The target is phosphoribosylformylglycinamidine synthase subunit PurS.

Target sequence: MRRARVLVWLKKDVLDPQGRTITEALHGLGYDLVEDVRQGKVFDIKLDDGGVDDEALVAALSEMSRRLLSNPVIEDYSIELLE

Starting minibinder: MSILEILEREMGEDNTRYALEFFDFQYREAGGRFSPADIAILRAAFAVNYPDHAQDFDLVLAEFRRLIQ

All structures and binding effects described here, however plausible, are computed and have not been measured.

What do I41T and A44E, both in binder helix 3, do to the starting design? Predicted binding is far weaker. I41 and A44 only graze target R67 and L68, respectively, and the new design cannot be placed reliably on the target. Polar groups may be unwelcome near that leucine, but the two effects cannot be separated.

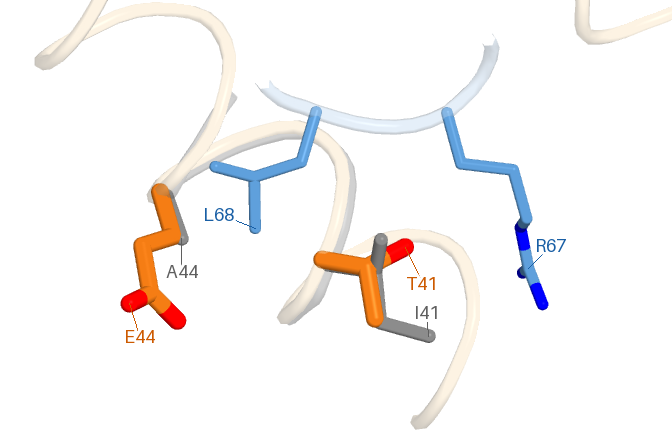
I41T and A44E are laid onto the earlier design's pose, with old side chains gray, new ones orange, and target R67 and L68 blue. The close-ups each come from a single predicted structure, whose polar contacts are dashed; only those that persist from model to model count as bonds in the text.

How does A45L, in the same helix, compare with the start? It ranks far worse. The alanine's methyl group rests against target L68, whereas leucine yields no dependable binding arrangement. The space is probably too tight for a larger side chain.

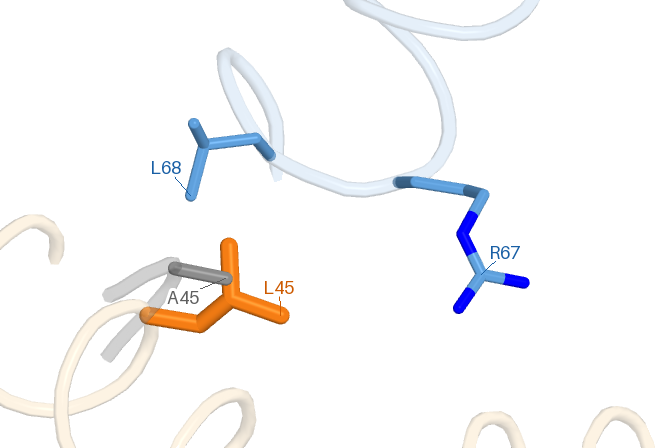
A45L is shown with target R67 and L68.

What happens when Y18H in helix 2 is paired with I41L? Predicted binding is about unchanged, and the starting design is kept. Like tyrosine, H18 contacts target I74 and makes a backbone hydrogen bond to N71, but it misses V14. L41 settles against target R67, while binder V48 loses target L68. These gains and losses may cancel.

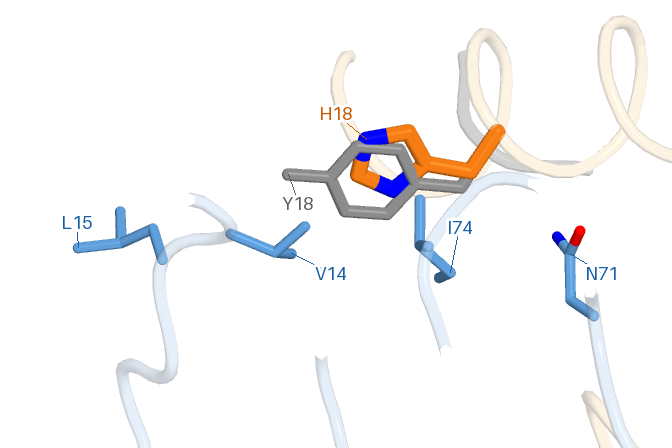
Y18H appears with target V14, L15, N71 and I74.

How does the design fare with Y18V? The modelled interaction gets weaker. Valine still reaches target I74 but loses V14 and the hydrogen bond to N71, and closer contact between binder I41 and target R67 does not compensate. A short, branched side chain seems to fit these target loops less well than a ring.

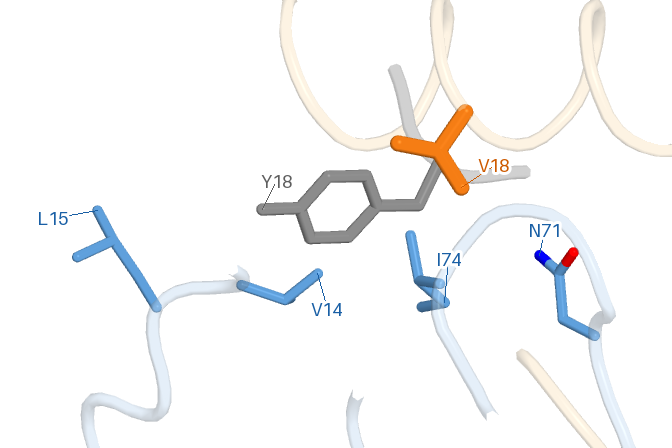
Target V14, L15, N71 and I74 are drawn around Y18V.

What comes of combining F25L in helix 2 with V48I in helix 3? The pair is predicted to boost binding, and both substitutions are carried forward. F25 touches target R66, P72 and V73, while L25 keeps only P72. I48 retains valine's contact with target L68 but not F43, and binder N49 loses its hydrogen bond to the L68 backbone. These losses do not explain the gain, and neither substitution can be credited alone.

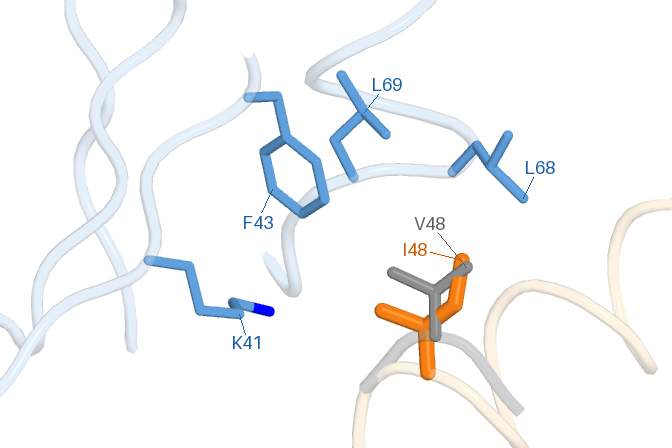
V48I is shown with target K41, F43, L68 and L69.

What does A44L do to this new best design so far? The design ranks worse. Leucine merely brushes target L68, as alanine does, and binder Y18 loses its backbone hydrogen bond to target N71. The extra bulk adds no real packing and may shift the binder.

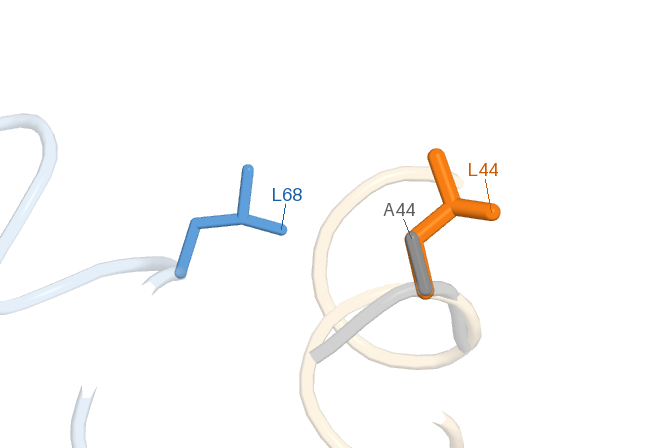
A44L appears beside target L68.

How do Y18F and A45T act together? They are predicted to diminish binding greatly. Beforehand, Y18 engages target N71 and I74, and A45 lies against target L68; afterwards, the binder's placement is uncertain. Threonine's branch may crowd position 45, as leucine seems to, although Y18F could contribute.

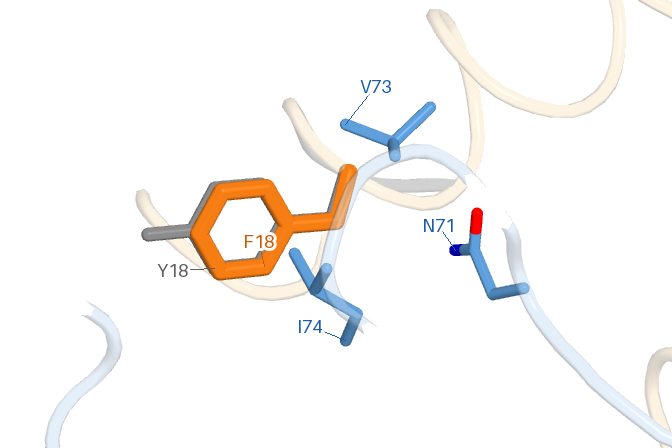
Y18F is laid onto the earlier design's pose with target N71, V73 and I74.

Where does a design with Q26R in helix 2 and A44Y in helix 3 rank? It ranks far worse. Q26 hydrogen-bonds to the backbone of target R66 and A44 skims L68, but the altered complex is too uncertain to read. Arginine may be repelled by target R66 and R67, or tyrosine may be too bulky.

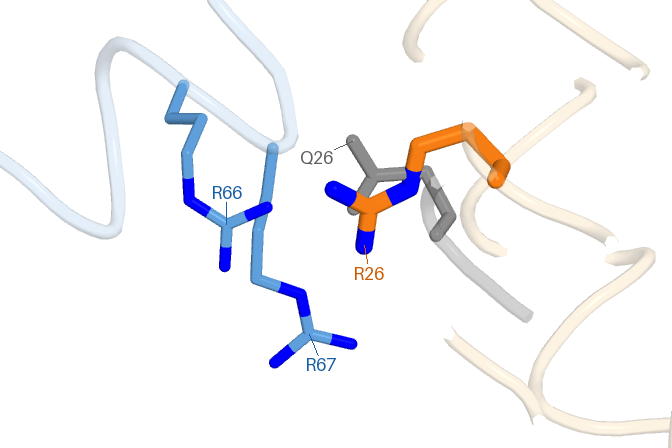
Q26R is drawn with target R66 and R67.

What is the effect of E29L in helix 2 together with I48R? Predicted binding is weaker. At position 29, a salt bridge to target R66 gives way to simple packing. R48 trades target L68 for K41, F43 and L69, adding a hydrogen bond to the L69 backbone and a salt bridge to E75. However, its positive charge lies near that of target K41, which loses its hydrogen bond with binder N49. Repulsion and lost interactions may outweigh the new contacts.

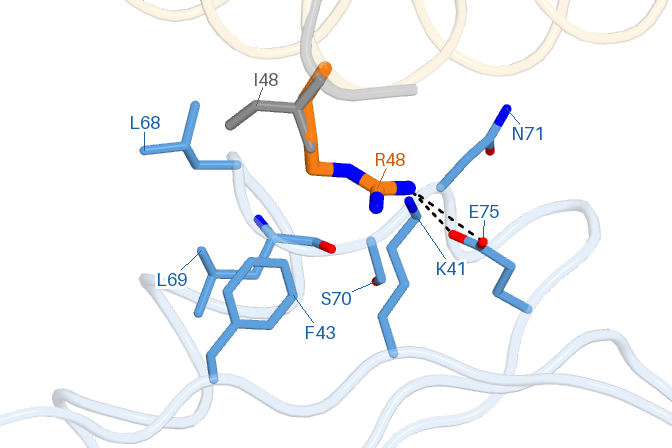
I48R is shown among target K41, F43, L68, L69, S70, N71 and E75.

What if Y18F accompanies L25F, which restores the original residue at position 25? The modelled interaction gets weaker. F18 keeps target I74 and the backbone hydrogen bond to N71 while adding V14, and F25 extends from target P72 to R66 and V73. The contacts do not explain the decline, which could come from either substitution. Touching more residues does not guarantee a better rank.

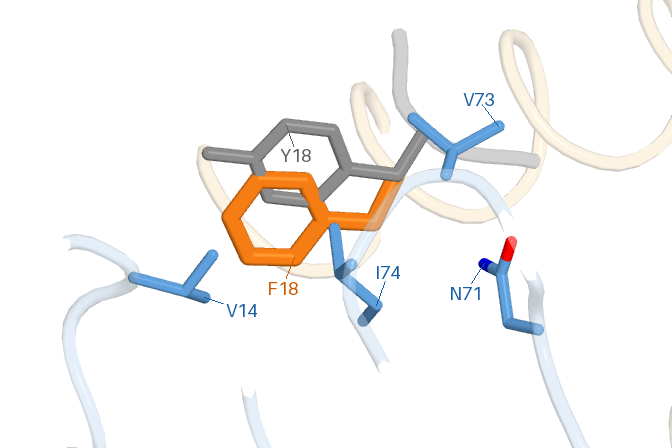
Y18F appears with target V14, N71, V73 and I74.

How does Y18L perform alone? Predicted binding becomes much weaker. Tyrosine's contacts with target N71 and I74 give way to a complex that cannot be modelled with confidence. Hydrophobicity alone seems insufficient here, and a flat ring may be what fits.

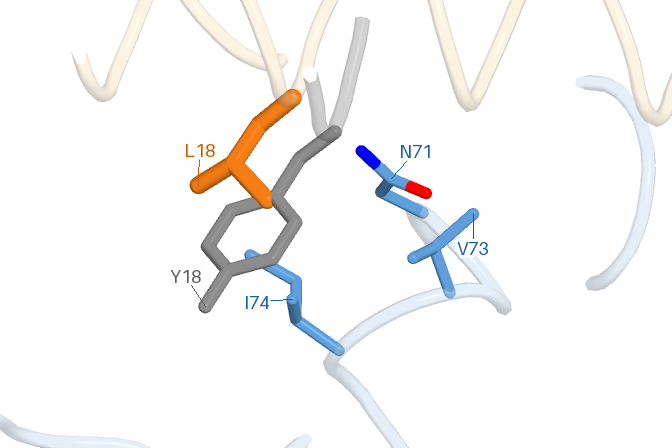
Target N71, V73 and I74 are drawn around Y18L.

And what if Y18L comes with F22W, a turn further along helix 2? This design ranks far worse than the best so far. F22 lies against target N71 and P72, next to Y18's contacts, but no reliable arrangement emerges for their replacements. Since Y18L alone is so damaging, the effect of tryptophan remains unknown.

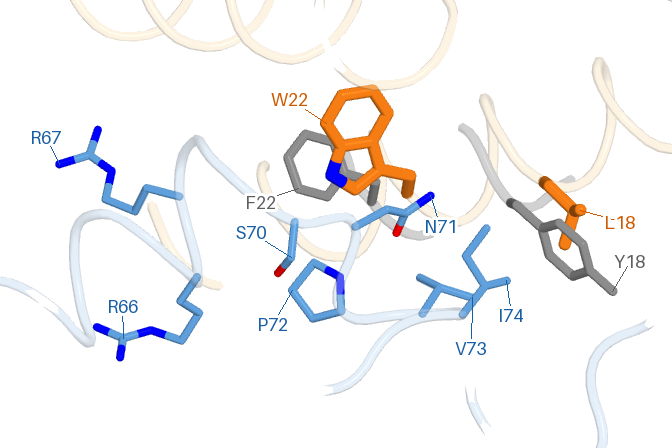
F22W and Y18L are shown with target R66, R67, S70, N71, P72, V73 and I74.

What follows from D38G in helix 3? It is predicted to diminish binding. Aspartate forms a salt bridge with target R67, while glycine makes no consistent contact. Losing the charge pair is the likely cause, and glycine may also loosen the helix.

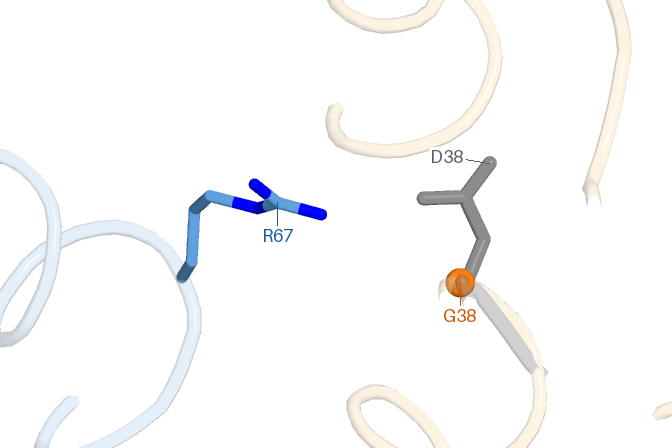
D38G appears beside target R67.

How does the design respond to L25E? It ranks worse. Leucine sits against target P72, whereas glutamate only grazes P72 and V73, although binder I41 gains contact with target R67. A carboxylate is probably a poor partner for this nonpolar stretch of loop.

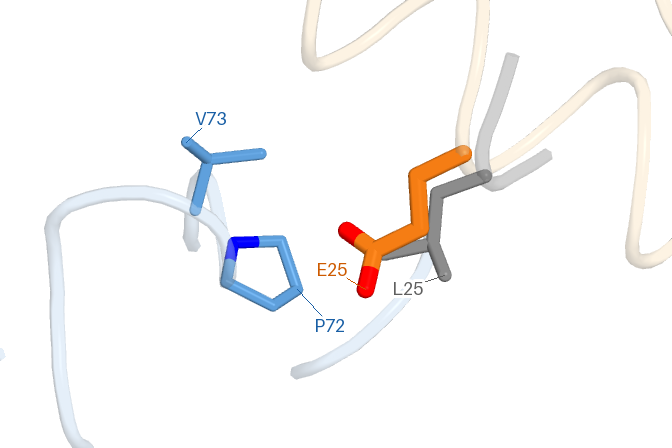
L25E is drawn with target P72 and V73.

What does N49H in helix 3 change? The modelled interaction gets far stronger, and the substitution joins F25L and V48I in the best design so far. Asparagine hydrogen-bonds to target K41. Histidine instead hydrogen-bonds to the backbone of target L68 and S70 and rests against S70 and N71. Its ring offers both polar nitrogens and a flat face, which plausibly suits the place where the target's helix opens into a loop.

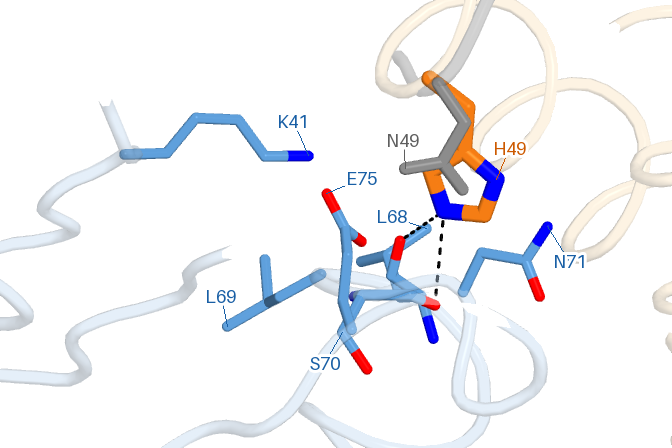
N49H is shown among target K41, L68, L69, S70, N71 and E75.

How does A45M fare in the design carrying H49? Predicted binding is far weaker. Alanine nestles against target L68, but methionine leaves the binder without a trustworthy placement. Even a flexible side chain appears too large here.

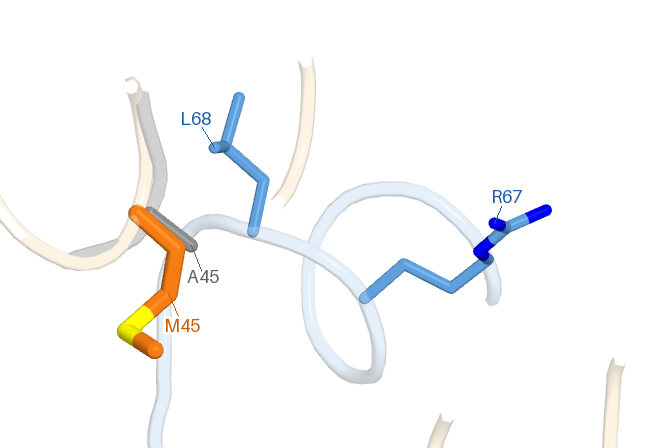
A45M appears with target R67 and L68.

The best design overall carries F25L, V48I and N49H. It ranks far better than the start, and its interface is predicted with confidence.

Final sequence: MSILEILEREMGEDNTRYALEFFDLQYREAGGRFSPADIAILRAAFAIHYPDHAQDFDLVLAEFRRLIQ

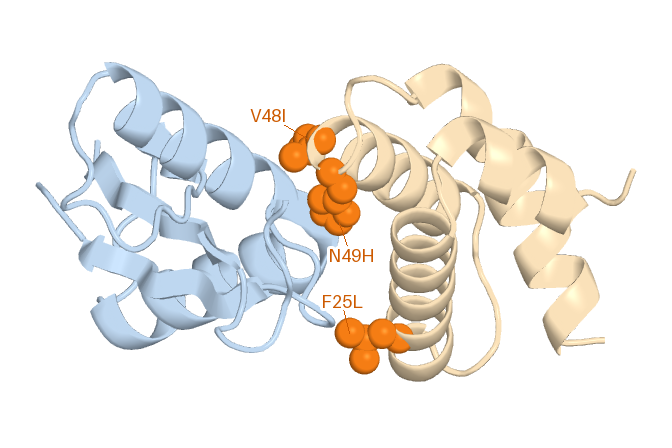
The whole final complex shows the target in pale blue and the binder in pale orange, with side chains that differ from the start as orange spheres.

The predictions favor a binder whose helices 2 and 3 cover the target from R66 to I74. On helix 2, they favor a ring at position 18 against target N71 and I74: tyrosine is retained, and histidine is tolerated alongside I41L. Nonpolar F22 and L25 cover target P72, E21 leans on target V73, and Q26 hydrogen-bonds to the backbone of target R66.

On helix 3, they favor acidic D38 opposite target R67, with tiny A45 and hydrophobic I48 against target L68. The clearest single gain comes from histidine at 49, which both packs and reaches the target's backbone.

The predictions argue against enlarging A45, and against valine or leucine at binder position 18, glutamate at 25, glycine at 38 and extra bulk at 44. Arginine at 26 or 48, near the target's own positive charges, also looks unfavorable, though each appears only alongside another substitution.